Designing a nanobody against a DUF6985 domain-containing protein

Target, a DUF6985 domain-containing protein from Coriobacteriia: MSKVDKTIWGRKLQLKVIYDCFEDEKIAPSQEKALSSFLGDCPEVELSLASLKNYCEKHSAGKIKADDIDNVYKYVVPRSIFVMRKPKGAVALLCDFKFDIEHGIAIVFKDGRLESITTQNAVM

Starting nanobody, numbered sequentially rather than by an antibody scheme: QVQLVESGGGLVQAGGSLRLSCAASGFTLGMLHSAWYRQAPGKEREWVAAIKGSRGDTKYADSVKGRFTISRDNAKNTVYLQMNSLKPEDTAVYYCYVLLRREYWGQGTQVTVSA

The predicted pose of the binder on its target:
């Protein structure tokens, strides 16, 4: 059972939790803390929306403009929380992405702050 | 569409070797968590080996340590399992596993080790 509820950009989602662990490794205390902090009060998730809209424009091959995105969920759908083992304090919100179905989007938060928006392969 | 296709299984005598391959399509393996699992008749699927991260860190189940080697070739987008010193108890269907935004499994390849 590795799903959690979290409201993201105005929608209540049920997200799968993926820990960066080998099959015989225990979840590290730093990973538990990082997840708990992210699930608590993490206002940077809401603040990330502007950066995410810019990312969508940049990777749309000219099909959309950031300022025209009313509903980001048309392009980006969060699916899971990747709890990184390194760096400590980091989680990535892994999302499906309309303009890159293969690589998706990874929105990385470290110590409660937005660190990067990139592809899933770059963080896993 | 993400797909994992295993190959390289077959019948081999005890003490022999096989190399399993798992070709990934629809995504790039890169640094992703990749693993091999196996399932013998009447038993639960069990983890065998995993590789992850940019340095290619590996881990193995105790029952195969020293005999099996997991590796990956990012240029071919393929994960391998080199199986040496095979024993009859290694007989199973071997499954490739990759953790992306969700878990992905191959169809499996049969390995049979005769006495």
């Amino acid at each position: 059972m590795s799903k959690v509820d979290k409201t993201i950009w105005g929608r209540k989602l049920q997200l799968k939790v993926i820990y960066d662990c080998f099959e015989d490794e225990k979840i590290a205390p730093s990973q538990e803390k990082a997840l708990s902090s992210f699930l608590g009060d993490c206002p940077e998730v809401e603040l990330s929306l502007a950066s995410l809209k810019n990312y969508c424009e940049k990777h749309s091959a000219g099909k959309i403009k950031a300022d025209d995105i009313d509903n980001v969920y048309k392009y980006v759908v969060p699916r899971s929380i990747f709890v990184m083992r390194k760096p400590k304090g980091a989680v990535a919100l892994l999302c499906d992405f309309k303009f890159d179905i293969e690589h998706g989007i990874a929105i990385v938060f470290k110590d409660g702050r937005l660190e990067s928006i990139t592809t899933q392969n770059a963080v896993m | 569409q993400v797909q994992l296709v295993e190959s390289g299984g077959g019948l081999v005598q005890a003490g022999g070797s096989l190399r399993l391959s798992c070709a990934a399509s629809g995504f790039t393996l890169g640094m992703l968590h990749s693993a091999w699992y196996r399932q013998a008749p009447g038993k639960e699927r069990e983890w065998v080996a995993a590789i992850k991260g940019s340095r290619g860190d590996t881990k193995y189940a105790d029952s195969v340590k020293g005999r099996f080697t997991i590796s990956r070739d990012n240029a071919k987008n393929t994960v391998y399992l080199q199986m040496n010193s095979l024993k009859p108890e290694d007989t199973a269907v071997y499954y490739c596993y990759v953790l992306l935004r969700r878990e992905y499994w191959g169809q499996g390849t049969q390995v049979t080790v005769s006495a």

All structures and outcomes here are computed rather than measured, and real binding may differ.

1. The G26R/L100F variant is predicted to keep about the affinity of the baseline, here the starting design, which stays in place. Position 26 in CDR1 only grazes target E102 with either residue. In CDR3, F100 adds packing against target H103, but positions 100 and 101 both lose hydrogen bonds to target Q120, so gains and losses may cancel.

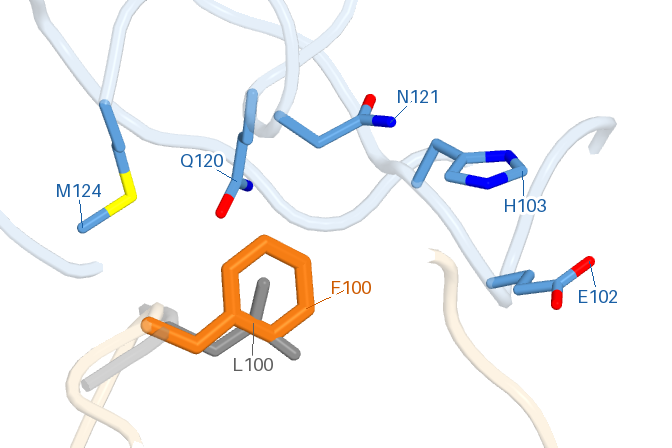
L100F near target H103 and Q120, with the old side chain gray, the new one orange and target residues blue. Throughout, dashed lines are the polar contacts of just the one model drawn; the text goes by what most predictions agree on, which may be fewer bonds.

2. For this binder, A35N with L99I is expected to hinder binding severely, and the pair is dropped. A35 in CDR1 lay at the edge of target E23, and L99 in CDR3 packed against target I18. The variant has no reliable pose, so its contacts cannot explain the loss.

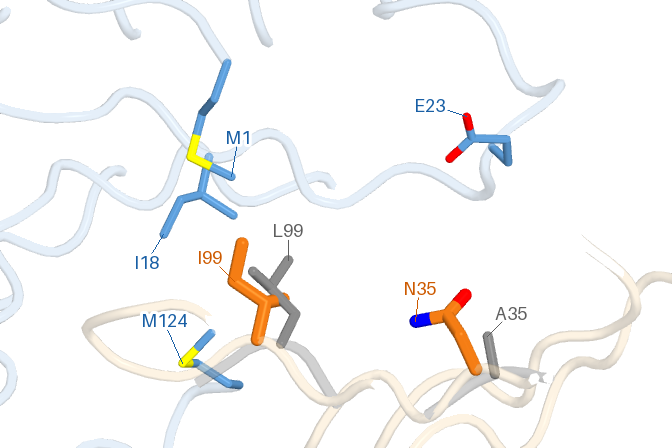
L99I and A35N with target I18, E23 and M124.

3. Per the model, H33K with L100F probably leaves affinity about the same, and neither is kept. In CDR1, H33 packed against target F22 and hydrogen-bonded to E23; K33 forms a salt bridge with that glutamate and bonds to the target C21 backbone. Weakened contacts from F100 and R101 to target Q120 may offset this charge pairing.

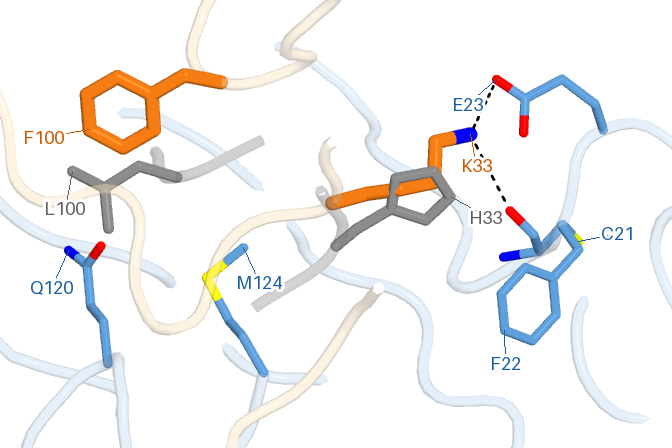
L100F and H33K with target C21, E23 and Q120.

4. The R55E/K59D variant is predicted to gain substantial affinity and becomes the baseline. In CDR2, R55 sat near the like charge of target K86, whereas E55 forms a salt bridge with it. D59 still packs against target F22, but gives up salt bridges to target D24 and E25 and places its negative charge near D24. Relief of the repulsion at 55 is the likelier benefit, though the substitutions are not tested separately.

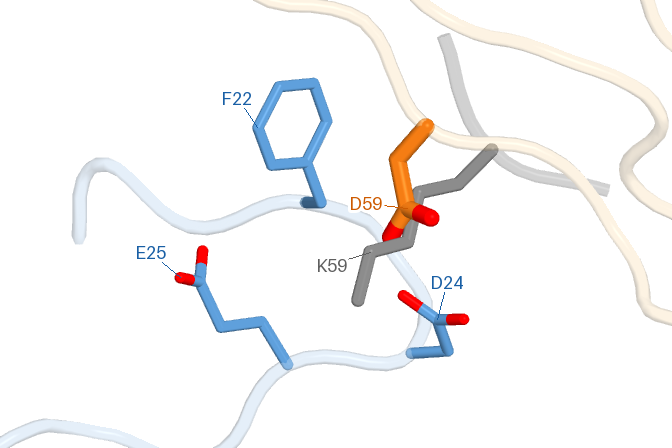
K59D with target F22, D24 and E25.

5. For this binder, A50L with I51L is computed to hinder binding greatly and is set aside. In CDR2, A50 packed against target F22, which I51 only brushed. No dependable pose emerges, but one possibility is that leucine at 50 crowds the space the aromatic ring occupies.

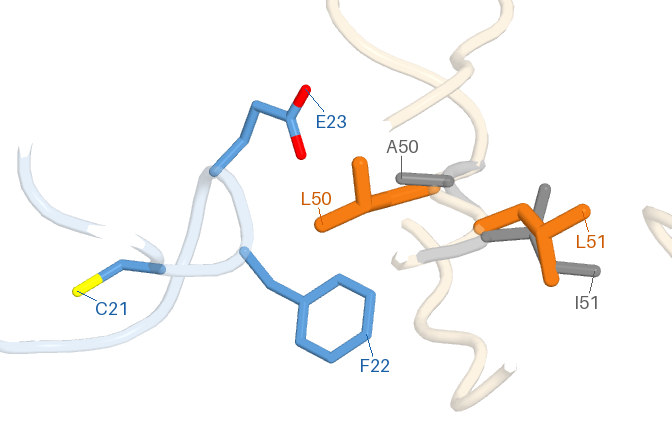
A50L and I51L overlaid on the baseline pose, with target C21, F22 and E23.

6. Per the model, L32Y with L100F probably lowers affinity, so the baseline stands. Y32 in CDR1 retains the leucine's packing against target N121 and M124 and adds a hydrogen bond to the N121 backbone. However, F100 loses the packing against target Q120 and N121, and the backbone of binder T28 exchanges its bonds to target H103 and N121 for one to E102. The larger rings may unsettle this patch.

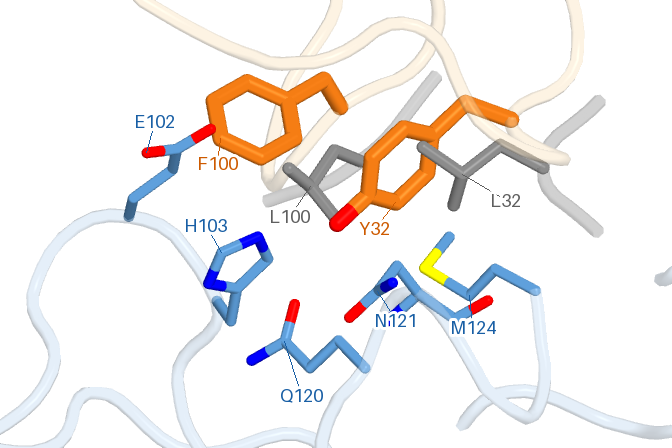
L32Y and L100F with target H103, Q120, N121 and M124.

7. The M31A/R101F variant is expected to lose affinity and is not retained. A31 in CDR1 still bonds to target N121 through its backbone but lacks the methionine's packing against A122. In CDR3, R101 hydrogen-bonded to the backbone of target I101; F101 instead packs against target R79 and D96 and bonds through its backbone to S80. A nonpolar ring may suit these charged neighbors poorly.

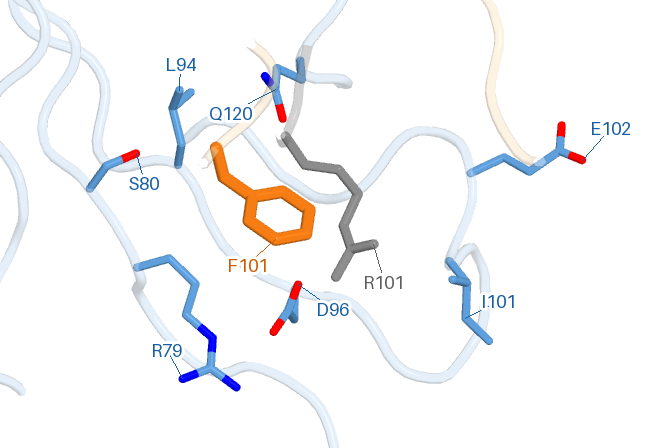
R101F with target R79, S80, D96 and I101.

8. For this binder, A35N with L100K is predicted to hinder binding severely, and both are discarded. Lysine replaces a leucine that packed against target Q120 and N121, and no trustworthy pose results. A35N, near target E23, also appeared in step 2, which makes it suspect without isolating it.

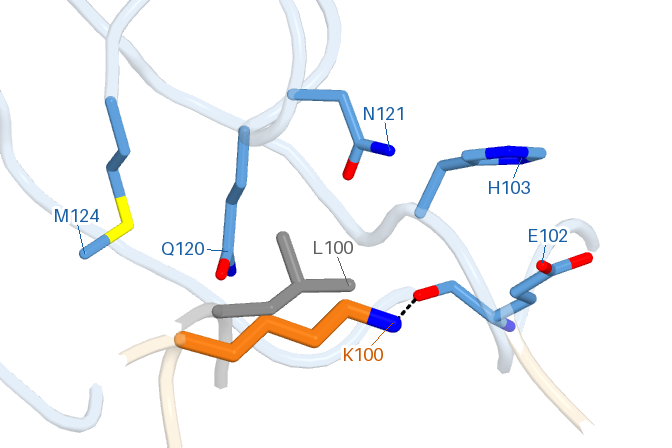
L100K with target H103, Q120 and N121.

9. Per the model, F27Y with L99Y probably lowers affinity sharply, leaving the baseline unchanged. Y27 in CDR1 extends its packing from target H103 to E102 and N121, while Y99 adds target I18 to its contact with M124. Yet binder T28 loses its backbone bond to target H103, and L100 leaves target Q120. The new contacts may come at the expense of better ones nearby.

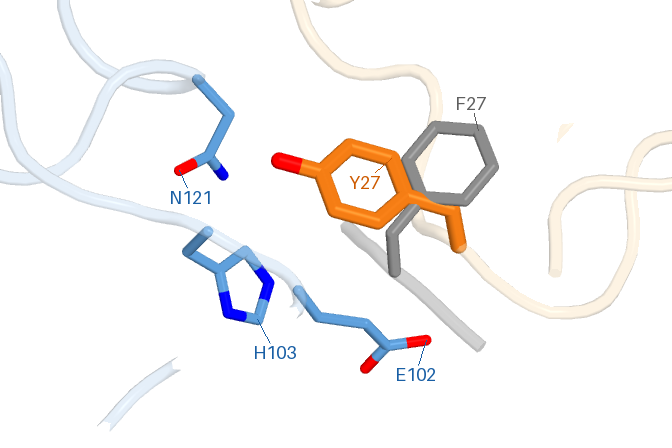
F27Y with target E102, H103 and N121.

10. The T28G/D59G variant is computed to lose much affinity and is dropped. The backbone at 28 bonds to target E102 instead of H103 and N121, and G59 scarcely reaches target F22. The pose shifts, breaking the bonds from binder M31 to target N121 and binder H33 to target E23. Two flexible glycines plausibly loosen the fit.

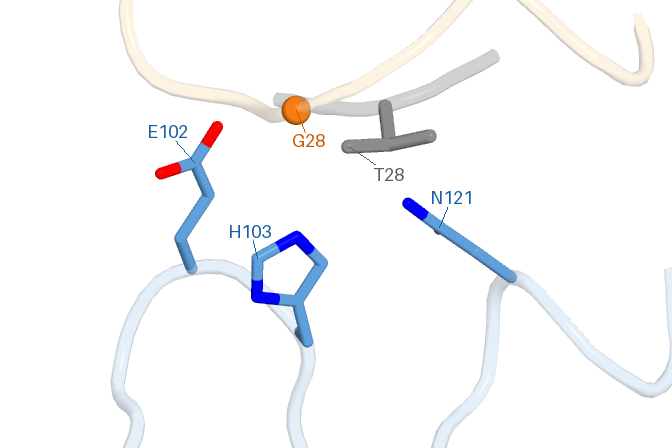
T28G with target E102, H103 and N121.

11. For this binder, M31L with K52Y is expected to hinder binding greatly, and neither is carried forward. M31 lay against target A122. K52 in CDR2 formed a salt bridge with target D20, bonded to the C21 backbone and packed against F22. Tyrosine cannot supply that positive charge, a plausible cause, although the variant's pose is too uncertain to interpret.

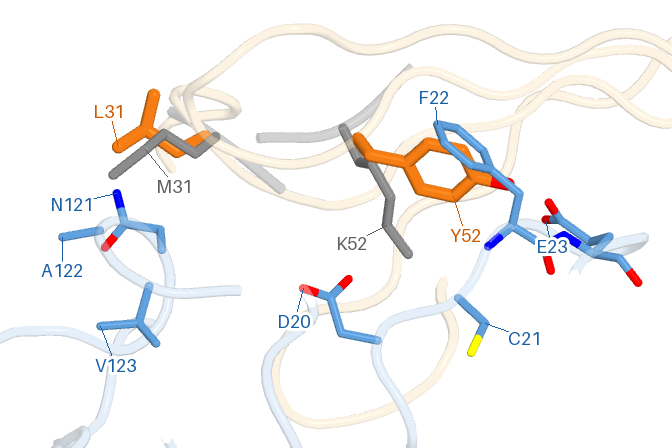
K52Y and M31L overlaid on the baseline pose, with target D20, F22 and A122.

12. Per the model, L32P with D57W probably lowers affinity drastically, so the baseline is kept. L32 packed against target N121 and M124, while D57 in CDR2 packed against target F22 and formed salt bridges with R85 and K86. There is no credible pose to inspect, but proline constrains the backbone and tryptophan removes a complementary charge; either could be costly.

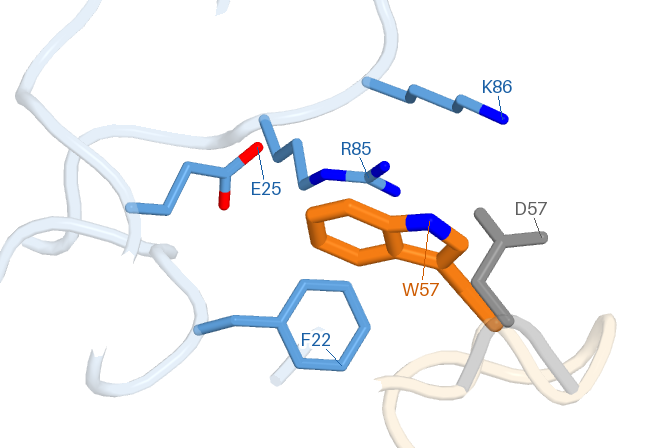
D57W overlaid on the baseline pose, with target F22, R85 and K86.

13. The G30N/M31S variant is predicted to gain affinity and becomes the baseline. In CDR1, G30 hardly reached target N121, whereas N30 packs against both N121 and A122 in a target helix. S31 preserves the methionine's backbone bond to target N121 and its packing against A122. Adding a side chain at 30 while shrinking the one at 31 seems to fit the helix better.

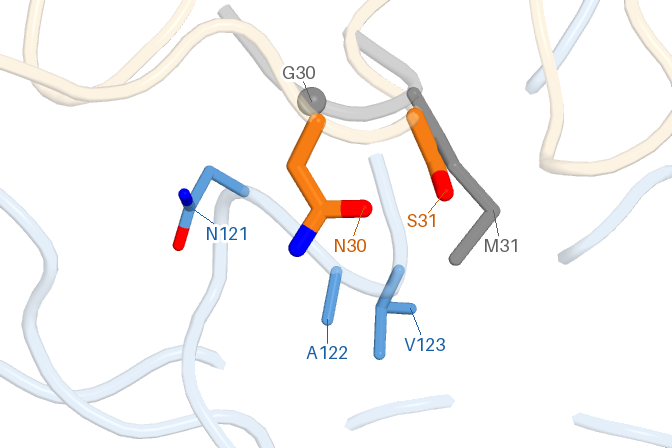
M31S and G30N with target N121 and A122.

14. For this binder, S31H with T58V is computed to hinder binding strongly and is set aside. H31 loses the serine's backbone bond to target N121 and its packing against A122, and binder T28 and L100 lose contacts too. Position 58 in CDR2 only skims target F22 either way, so the bulky ring at 31 is the likelier cause.

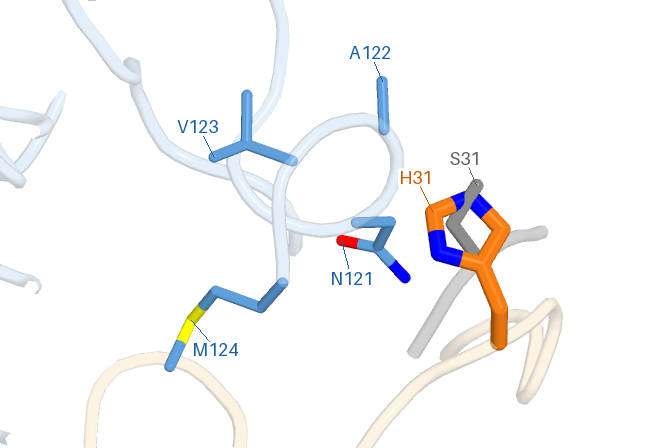
S31H with target N121, A122 and M124.

15. Per the model, H33R with L99Y probably boosts affinity, and the pair joins the baseline. R33 gives up packing against target F22 but turns the hydrogen bond to E23 into a salt bridge, keeping its backbone bond to target M124. Y99 spans hydrophobic target I18 and M124, where leucine reached only M124. L99Y was also present in step 9, so that loss may reflect F27Y or the earlier baseline.

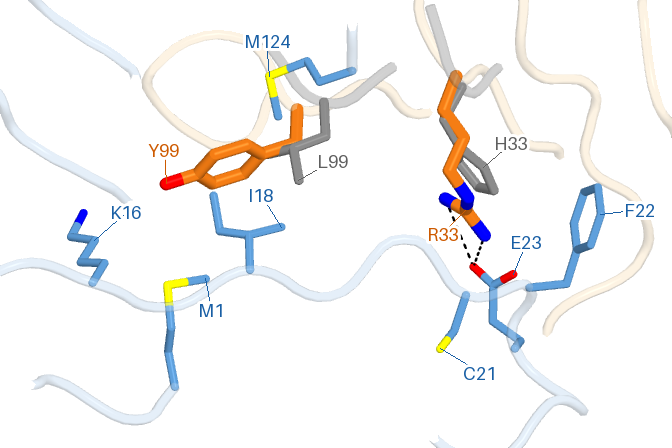
H33R and L99Y with target I18, E23 and M124.

16. The N30D/S31A variant is expected to roughly match the baseline's affinity and is not adopted. D30 packs against target N121 and A122 as asparagine did, and A31 keeps the serine's contacts with both. Size and backbone position appear to matter more here than the amide or hydroxyl group.

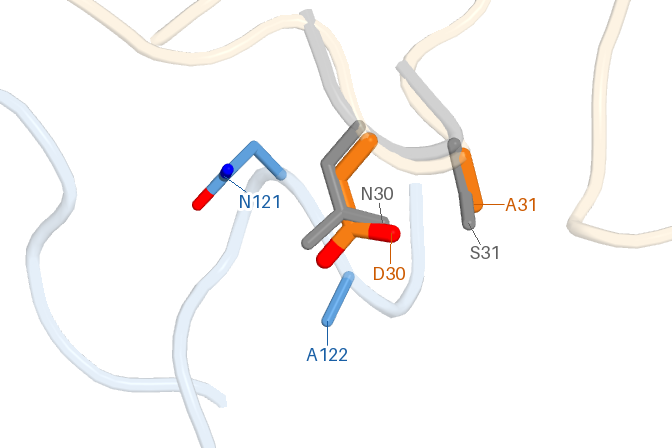
S31A and N30D with target N121 and A122.

17. For this binder, R33T with D59K is predicted to hinder binding, and the baseline stands. T33 adds a bond to the target M124 backbone but loses the salt bridge with E23. K59 replaces the repulsion from target D24 with a salt bridge and packs against D24 and E25. That apparent improvement does not rescue the pair, suggesting that charge pairing at 33 matters more.

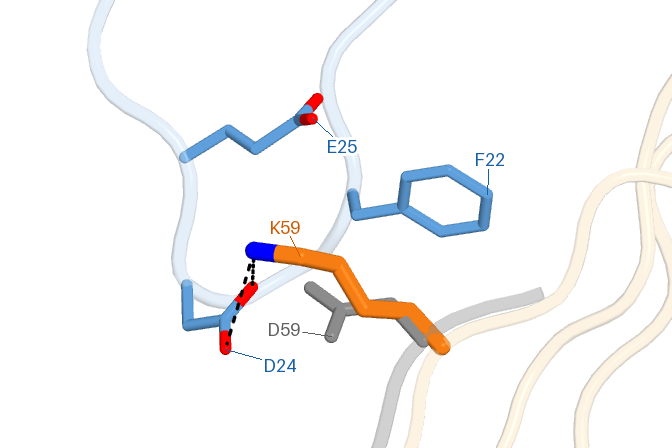
D59K with target F22, D24 and E25.

18. Per the model, L32F with Y99F probably lowers affinity markedly, and neither is kept. F32 reaches target H103 but loses the leucine's packing against M124 and backbone bond to N121, while binder T28 and N30 lose contacts with the same helix as N121. F99, lacking the hydroxyl, retains target M124 but not I18. As in step 6, a ring at 32 may disturb CDR1.

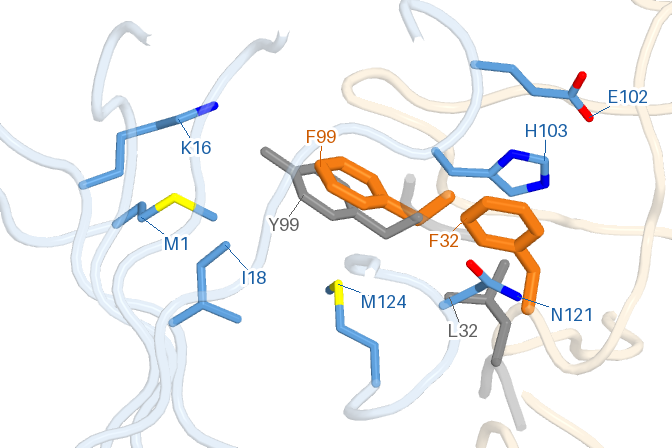
L32F and Y99F with target I18, H103, N121 and M124.

The best design is that of step 15, carrying G30N, M31S, H33R, R55E, K59D and L99Y. It has a confidently modelled interface and is predicted to bind far better than the starting nanobody.

Final sequence: QVQLVESGGGLVQAGGSLRLSCAASGFTLNSLRSAWYRQAPGKEREWVAAIKGSEGDTDYADSVKGRFTISRDNAKNTVYLQMNSLKPEDTAVYYCYVYLRREYWGQGTQVTVSA

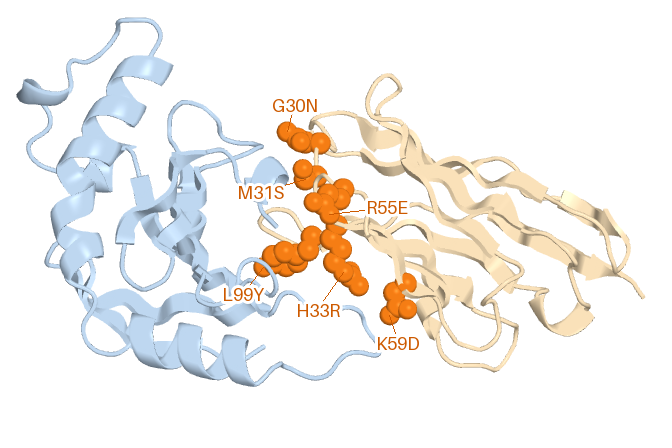
The final complex, with the target pale blue, the binder pale orange and side chains that differ from the start as orange spheres.

The predictions favor a CDR1 whose backbone at 28 and 31–33 bonds to target H103, N121 and M124, with F27, T28, asparagine or aspartate at 30, serine or alanine at 31, and leucine at 32. Around the target's acidic loop, they favor R33 and K52 pairing with target E23 and D20, framework Y37 and W47 bonding to target E23, and small A50 against target F22. Near target K86, they favor acidic residues at 55 and 57, although only D57 makes that salt bridge in the final model. In CDR3, they favor Y99 across target I18 and M124, L100 against target Q120 and N121, and R101 bonding to the target I101 backbone.

Since substitutions come in pairs, individual effects remain inferences. Still, the predictions argue against rings at 31 or 32, proline at 32, asparagine at 35, extra bulk at 50, glycine at 28 and 59, and removing the charges at 33, 52 or 57.